Biochemist: The target is ribosomal protein L14E/L6E/L27E from Thermoactinomycetaceae: MDVTVADNRPKLGQIVRVLRGREAGAYAIVIGFEEPHFVWLADGDQRKVDRPKKKNVKHIQPTHVVNEEIARVLKDVGRVPNAMLRYALNQYLLQHQSGEQKGE

The starting nanobody, numbered sequentially rather than by an antibody scheme, is: EVQLVESGGGLVQTGDSLRLSCAASGSDTSDKIMAWFRQAPGKQRELVARVNVSGNTLYADFAKVRFTISRDTAKQTVYLQMSSLRPEDTAVYYCAVFIDDNIYWGQGTQVTVSS

Predicted structure:
């Protein structure tokens, strides 16, 4: 019984790091899917919500952070404001990267 | 100034298919997210599906299998193809467009599914 394979993809509202391409090293948020291997990403700045970027799941690294408010707005309304994406990413970076790059 | 006009609603029987259309005018909507919502008696308005400029879609769980959103950007029209209709799909269906973080609504079209 293979119930464990049903939900291995990144989740709506999840913060991910891009591994390949021009955006390599940048963080973005999952705002959509294209089955079976692709996600749609936006950051509210370079990749605004209305013009997201499709990426193969092999070319991203999901973080442990899923922003539940963004997920809820996407599910309930269908569109999240760019400012909400920017805020979520900025808060993540302040909490996770500033601890690693404090000597800058 | 944007106007959305829905059409294609009506009374149908369980199991029928129906295609809703929404024509946009008064503003260019080809680069905007467009969506269908519905409001059943006694319930809050809820998202059915949305489509962005890249053609990416999101569906509510109840709609994922039975409904398809699509758009014709040249005609500034968004469609909702509904199949295997059930009485619980009875609702007023509204077209929406997102412009500058605002939602603009059509007047709605009634879909009634008899058992």
């Amino acid at each position: 019984m293979d119930v464990t394979v049903a939900d291995n993809r990144p989740k709506l509202g999840q913060i991910v790091r891009v591994l390949r391409g021009r955006e390599a090293g940048a963080y973005a948020i999952v705002i959509g899917f294209e089955e079976p291997h692709f996600v749609w990403l936006a950051d509210g700045d370079q990749r605004k919500v209305d013009r997201p970027k499709k990426k193969n799941v092999k070319h991203i690294q999901p973080t442990h952070v899923v922003n539940e408010e963004i997920a809820r707005v996407l599910k309930d309304v269908g569109r999240v404001p760019n400012a909400m994406l920017r805020y979520a990413l900025n808060q993540y970076l302040l909490q996770h990267q500033s601890g690693e790059q404090k000597g800058e | 100034e944007v106007q959305l006009v829905e059409s294609g609603g009506g009374l149908v029987q369980t199991g029928d298919s129906l295609r809703l259309s929404c024509a946009a005018s008064g503003s260019d909507t080809s680069d905007k997210i467009m969506a269908w919502f519905r409001q059943a008696p006694g319930k809050q308005r809820e998202l059915v599906a949305r489509v962005n400029v890249s053609g990416n879609t999101l569906y509510a769980d109840f709609a994922k299998v039975r409904f398809t959103i699509s758009r014709d950007t040249a005609k500034q029209t968004v469609y909702l193809q509904m199949s295997s209709l059930r009485p619980e799909d009875t609702a007023v269906y509204y077209c929406a467009v997102f412009i500058d973080d605002n939602i603009y609504w059509g007047q709605g079209t009634q879909v009634t599914v008899s058992s």

How does it sit?

Structural biologist: All structures and binding changes here are computed predictions, not measurements. In CDR2, R50 hydrogen-bonds to the backbone of target I31 and G78, while S54 and N56 rest against target W40. Framework F37 and L47 meet target V77, as does F98 of CDR3. Target R79 lies against binder I33 and F98 and forms a salt bridge with D101.

Biochemist: The first step is N56G. The asparagine touches target W40 and hydrogen-bonds to the backbone of target F33. How well does the variant bind?

Structural biologist: Much better, by prediction, so it becomes the best design so far. Glycine only grazes W40, while binder L47 gains contact with target G78. Shedding the side chain may let the loop settle more comfortably.

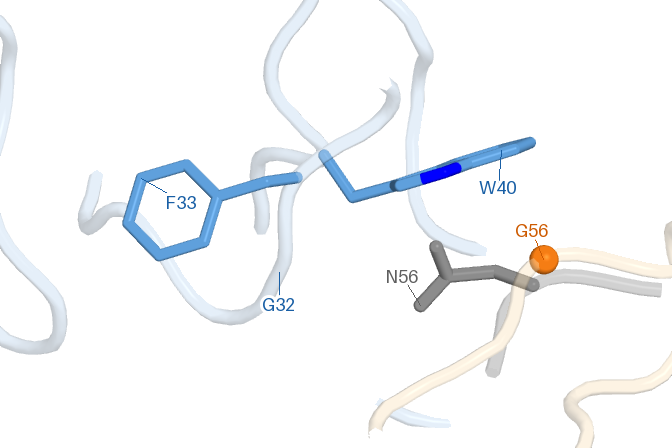
N56G near target G32, F33 and W40, with the old side chain gray, the new one orange and target residues blue. The close-ups each come from a single predicted structure, whose polar contacts are dashed; some don't hold up in repeat predictions, and the text doesn't count them.

Biochemist: Next comes D31E/T57S. D31, in CDR1, has no steady partner, and T57 brushes target F33. How does recognition change?

Structural biologist: It is predicted to improve, and both swaps stay. E31 forms a salt bridge with target R51, S57 still brushes F33, and binder L47 trades target G78 for D76. Glutamate's longer reach plausibly helps, though the swaps can't be credited separately.

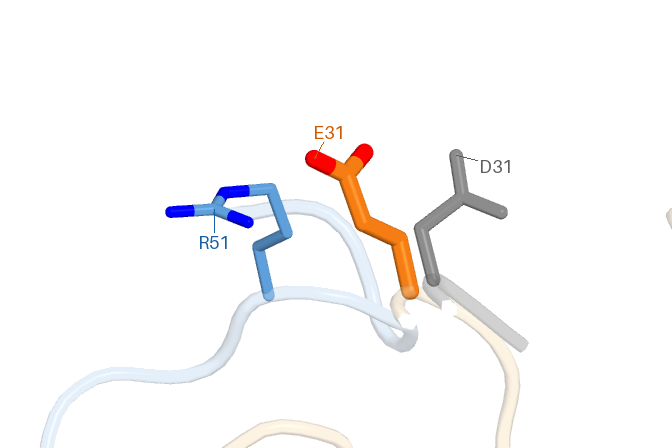
D31E beside target R51.

Biochemist: R50K/V53I changes the arginine bonded to target I31 and G78, and a valine skimming target D50. Which way does binding move?

Structural biologist: Sharply downward in the prediction, with no reliable placement, so the pair is dropped. Lysine keeps the charge but may not bridge those backbone groups as arginine does; the isoleucine could also contribute.

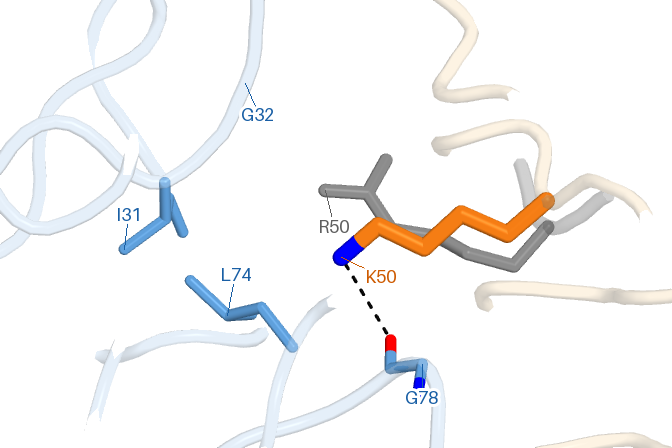
R50K near target I31, G32, L74 and G78.

Biochemist: G56Y replaces the glycine lying lightly against target E34 and W40. Does it bind more tightly than the best design so far?

Structural biologist: Far less tightly, the model suggests, and glycine stays. No dependable arrangement emerges, perhaps because the ring has no room.

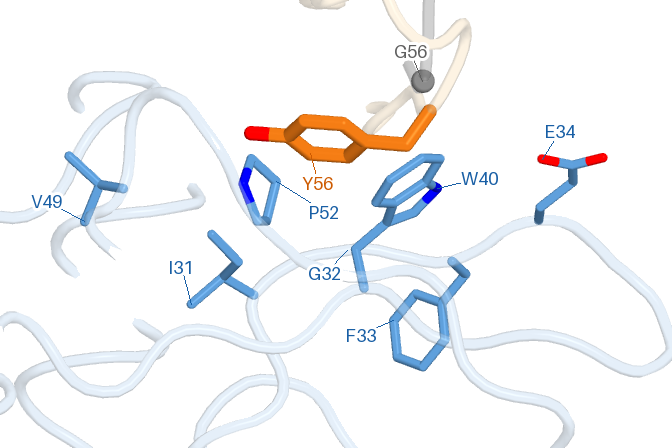
G56Y near target F33, E34 and W40.

Biochemist: Does V53F, at the valine skimming target D50, impair binding?

Structural biologist: No, predicted binding improves, making this the best design so far. The ring lies against target W40, R51 and P52, and binder L58 gains target G32. An aromatic face probably covers surface that valine can't reach.

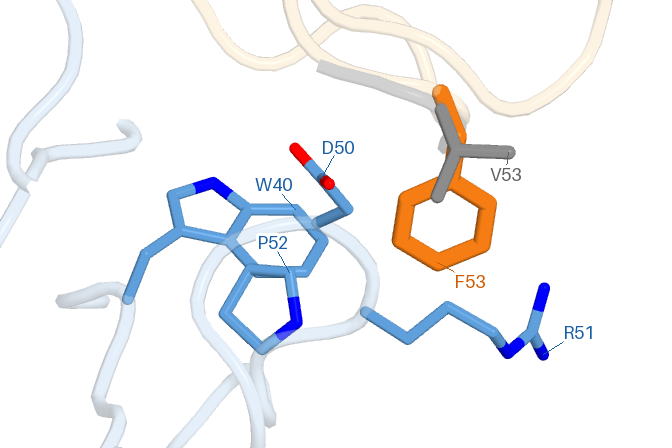
V53F with target W40, D50, R51 and P52.

Biochemist: L58, in CDR2, nestles among target L12, G32, F33 and L74. Is L58F favourable?

Structural biologist: It is predicted to be strongly unfavourable, so leucine stays. The ring keeps L12 and F33 but exchanges G32 and L74 for target K75. Binder R50 and F98 gain contacts, yet L47 loses target D76 and V77. The bulkier residue seems to shift the fit.

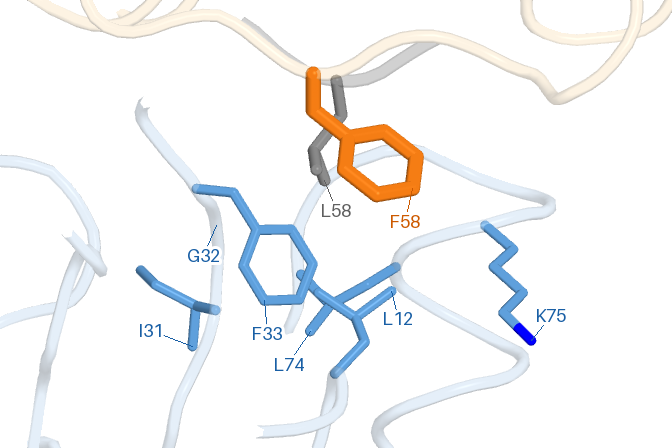
L58F among target L12, G32, F33, L74 and K75.

Biochemist: R50L/G56S alters the arginine holding target I31 and G78, and the glycine beside target W40. How well does that bind?

Structural biologist: Probably far less well; the model can't place it with confidence, and neither swap is kept. Leucine can't make arginine's side-chain hydrogen bonds, and serine may crowd the loop.

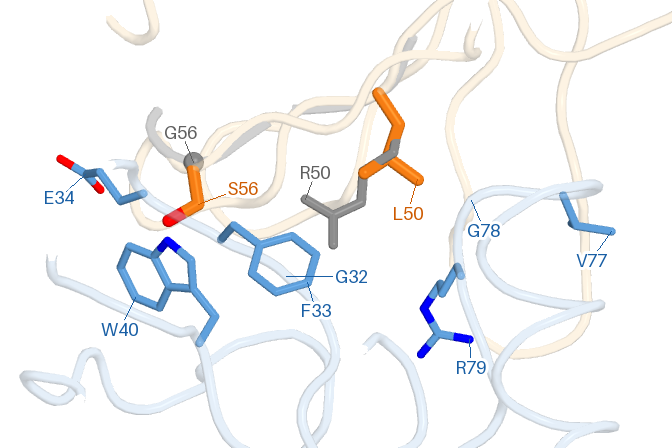
R50L/G56S laid onto the earlier design's pose, near target F33, W40 and G78.

Biochemist: F53P/L58Y changes the ring against target W40, R51 and P52, and the leucine by target L12 and L74. What happens to recognition?

Structural biologist: Predicted recognition worsens greatly, with no trustworthy pose, so both are discarded. Proline removes the aromatic surface and constrains the backbone, while tyrosine may be too bulky.

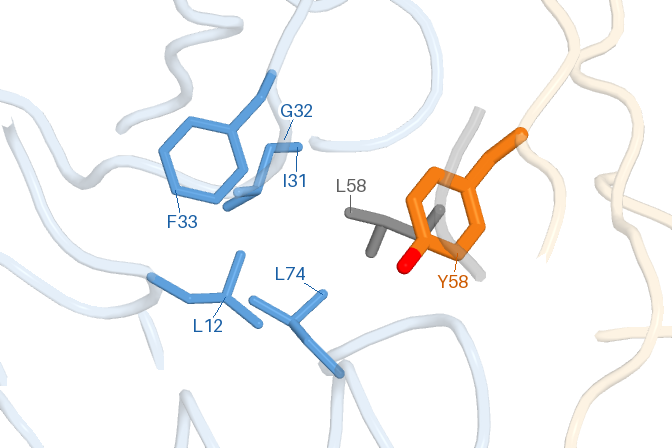
L58Y near target L12, G32, F33 and L74.

Biochemist: I33Q/L58M replaces the CDR1 isoleucine against target R79 and that same leucine. Does binding go up or down?

Structural biologist: Steeply down, as computed, and the pair is set aside. The docking becomes uncertain. Both swaps replace branched hydrophobic side chains with flexible ones, which may fit less snugly.

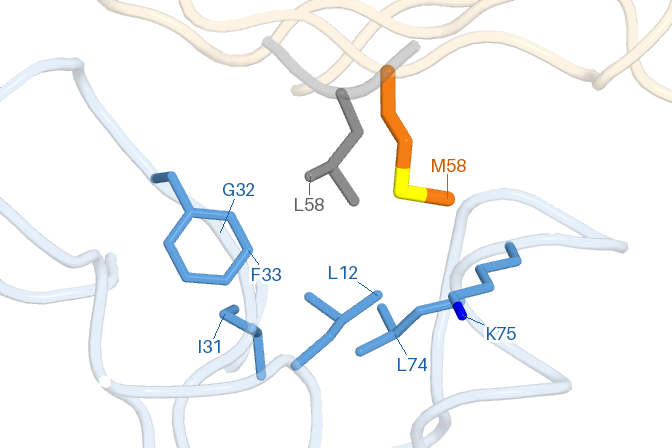
L58M near target L12, G32, F33 and L74.

Biochemist: I33E alone puts an acid where isoleucine touches target R79. Is binding tighter?

Structural biologist: It is predicted to be much weaker, so isoleucine stays. E33 forms a salt bridge with R79, but binder D101 loses its own, and L47 loses target D76. The new acid apparently just displaces an existing partner while sacrificing hydrophobic contact.

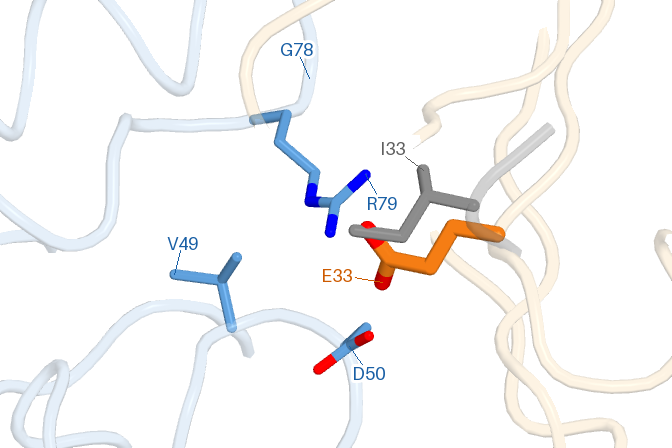
I33E near target V49, D50, G78 and R79.

Biochemist: Does L58P, at the leucine among target L12, G32, F33 and L74, impair binding?

Structural biologist: Severely, by prediction, and it is dropped. No convincing complex emerges. Proline probably underfills that patch and may distort the binder's strand.

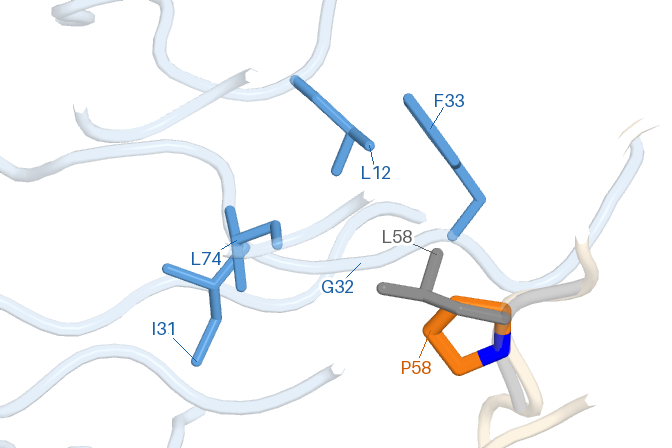
L58P laid onto the earlier design's pose, near target L12, F33 and L74.

Biochemist: N52Q lengthens a CDR2 residue that grazes target W40 and P52. Is that favourable?

Structural biologist: The prediction is unfavourable, so asparagine stays. Glutamine presses more fully against both, but binder F53 loses target P52. The longer side chain may compete with its neighbour.

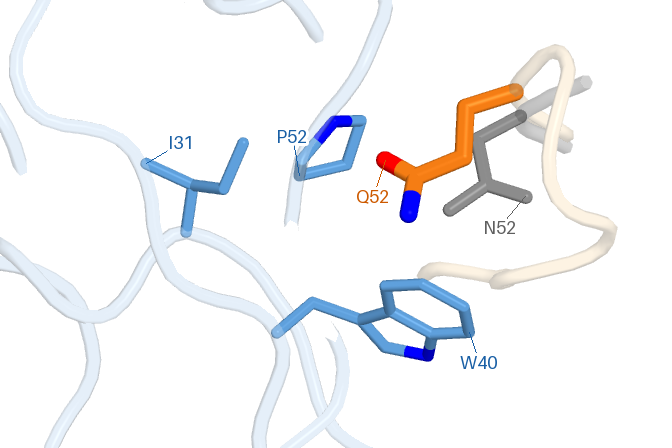
N52Q with target I31, W40 and P52.

Biochemist: How well does G56E bind, with glutamate replacing the glycine by target E34 and W40?

Structural biologist: Probably less well, and glycine is retained. Glutamate recovers the starting asparagine's contacts with target W40 and the F33 backbone, but binder L58 loses target G32 and L74. A side chain here may cost more nearby than it gains.

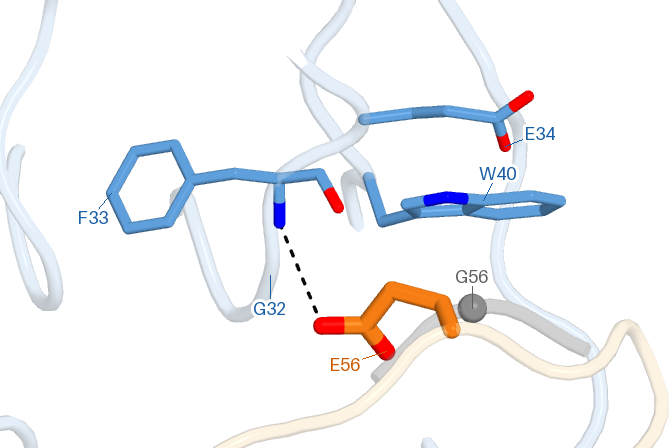
G56E near target G32, F33, E34 and W40.

Biochemist: R50G/S57T removes the side chain bonded to target I31 and G78, and restores threonine beside target F33. How does recognition respond?

Structural biologist: It deteriorates greatly in the model, leaving no credible pose, and neither swap stays. Threonine was compatible with the starting pose, so losing arginine is the likelier cause.

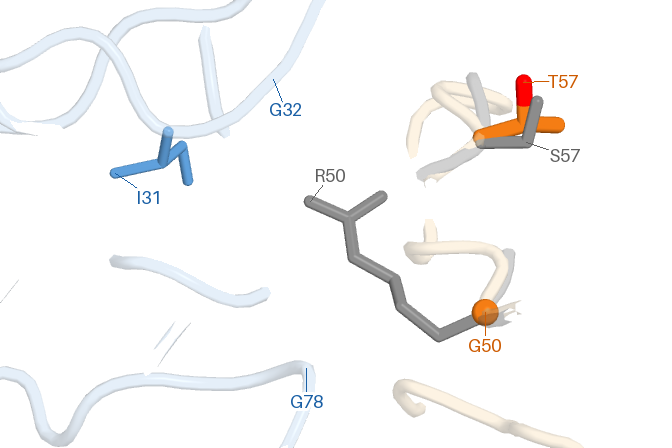
R50G/S57T laid onto the earlier design's pose, near target I31, G32 and G78.

Biochemist: I33K/L58T changes the isoleucine on target R79 and the leucine by target L12 and L74. Which direction does binding take?

Structural biologist: Far downward, by prediction, with the placement unresolved, so both are discarded. Lysine may repel R79, and threonine offers less hydrophobic surface than leucine.

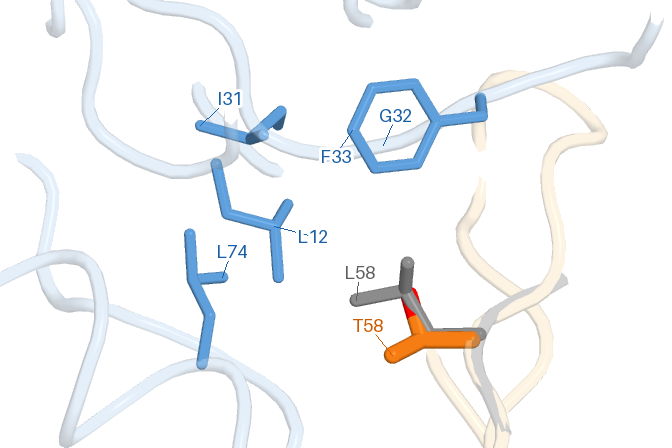
L58T laid onto the earlier design's pose, near target L12, F33 and L74.

Biochemist: N52D/D101L alters the asparagine grazing target W40 and P52, and the aspartate paired with target R79. Does it hold more tightly?

Structural biologist: Much less tightly, the model suggests, and the pair is dropped. No reliable pose appears. Leucine can't form the salt bridge, though a new charge beside W40 could also matter.

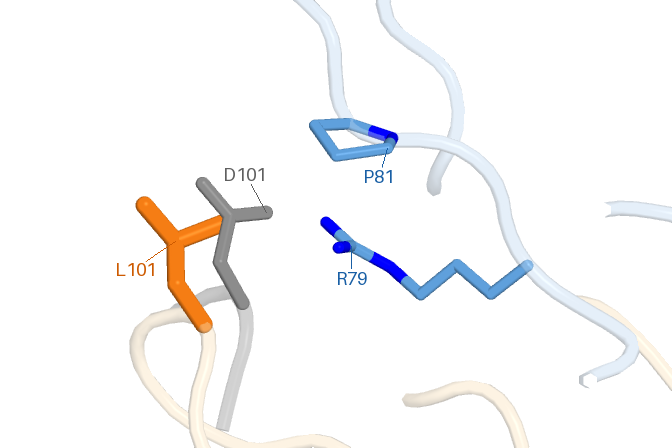
D101L laid onto the earlier design's pose, near target R79 and P81.

Biochemist: F53Y/S57D changes the ring on target W40, R51 and P52, and the serine brushing target F33. Is binding impaired?

Structural biologist: Predicted binding is about the same, so the best design so far stands. Tyrosine keeps those contacts and hydrogen-bonds to the P52 backbone. D57 touches W40 and bonds backbone to backbone with F33, and binder F98 gains target G78. However, binder L47 loses target D76 and V77, and L58 loses target G32, perhaps cancelling the gains.

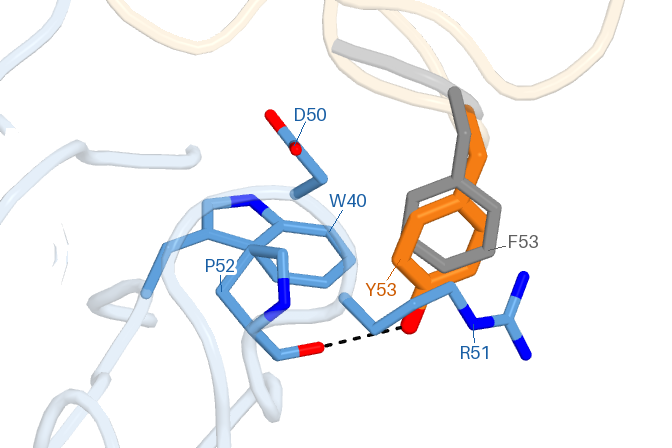
F53Y with target W40, D50, R51 and P52.

Biochemist: Is F53I favourable, replacing that ring against target W40, R51 and P52?

Structural biologist: No, it is predicted to be unfavourable, and phenylalanine stays. Isoleucine keeps only R51, suggesting that hydrophobicity without the ring's reach is insufficient.

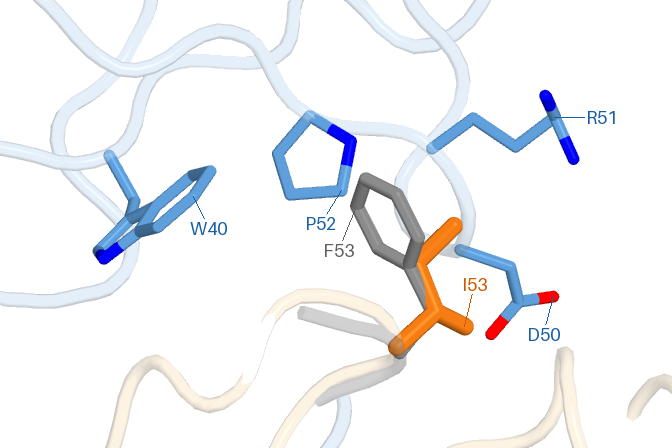
F53I near target W40, D50, R51 and P52.

Biochemist: Which design is best overall?

Structural biologist: D31E/V53F/N56G/T57S, with a confidently modelled interface and far better predicted binding than the start: EVQLVESGGGLVQTGDSLRLSCAASGSDTSEKIMAWFRQAPGKQRELVARVNFSGGSLYADFAKVRFTISRDTAKQTVYLQMSSLRPEDTAVYYCAVFIDDNIYWGQGTQVTVSS

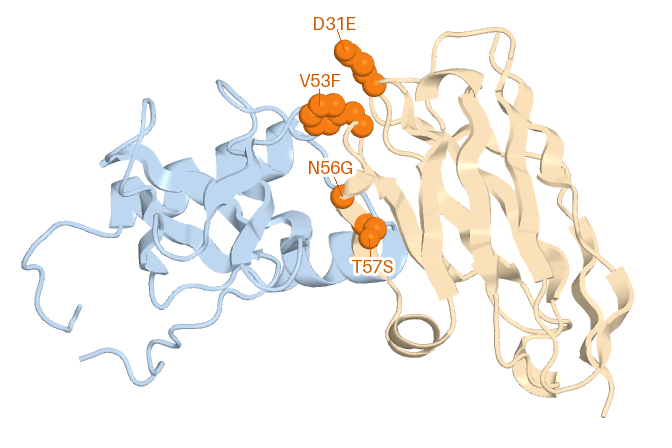
The whole final complex, with the target pale blue, the binder pale orange and side chains that differ from the start as orange spheres.

Biochemist: What does this target want from a binder?

Structural biologist: The predictions favour an aromatic ring at binder position 53 against target W40, R51 and P52, glycine at 56, and leucine at 58 for the patch around target L12, F33 and L74. They favour I33 and D101 flanking target R79, with F37, L47 and F98 covering target V77. Binder R50 appears to anchor the backbone of target I31 and G78, and E31 pairs with target R51, though neither position is varied alone.

They disfavour large side chains at 56, phenylalanine or proline at 58, glutamine at 52, and a competing acid at 33. On this surface, a new contact seems to bring little if it displaces those already in place.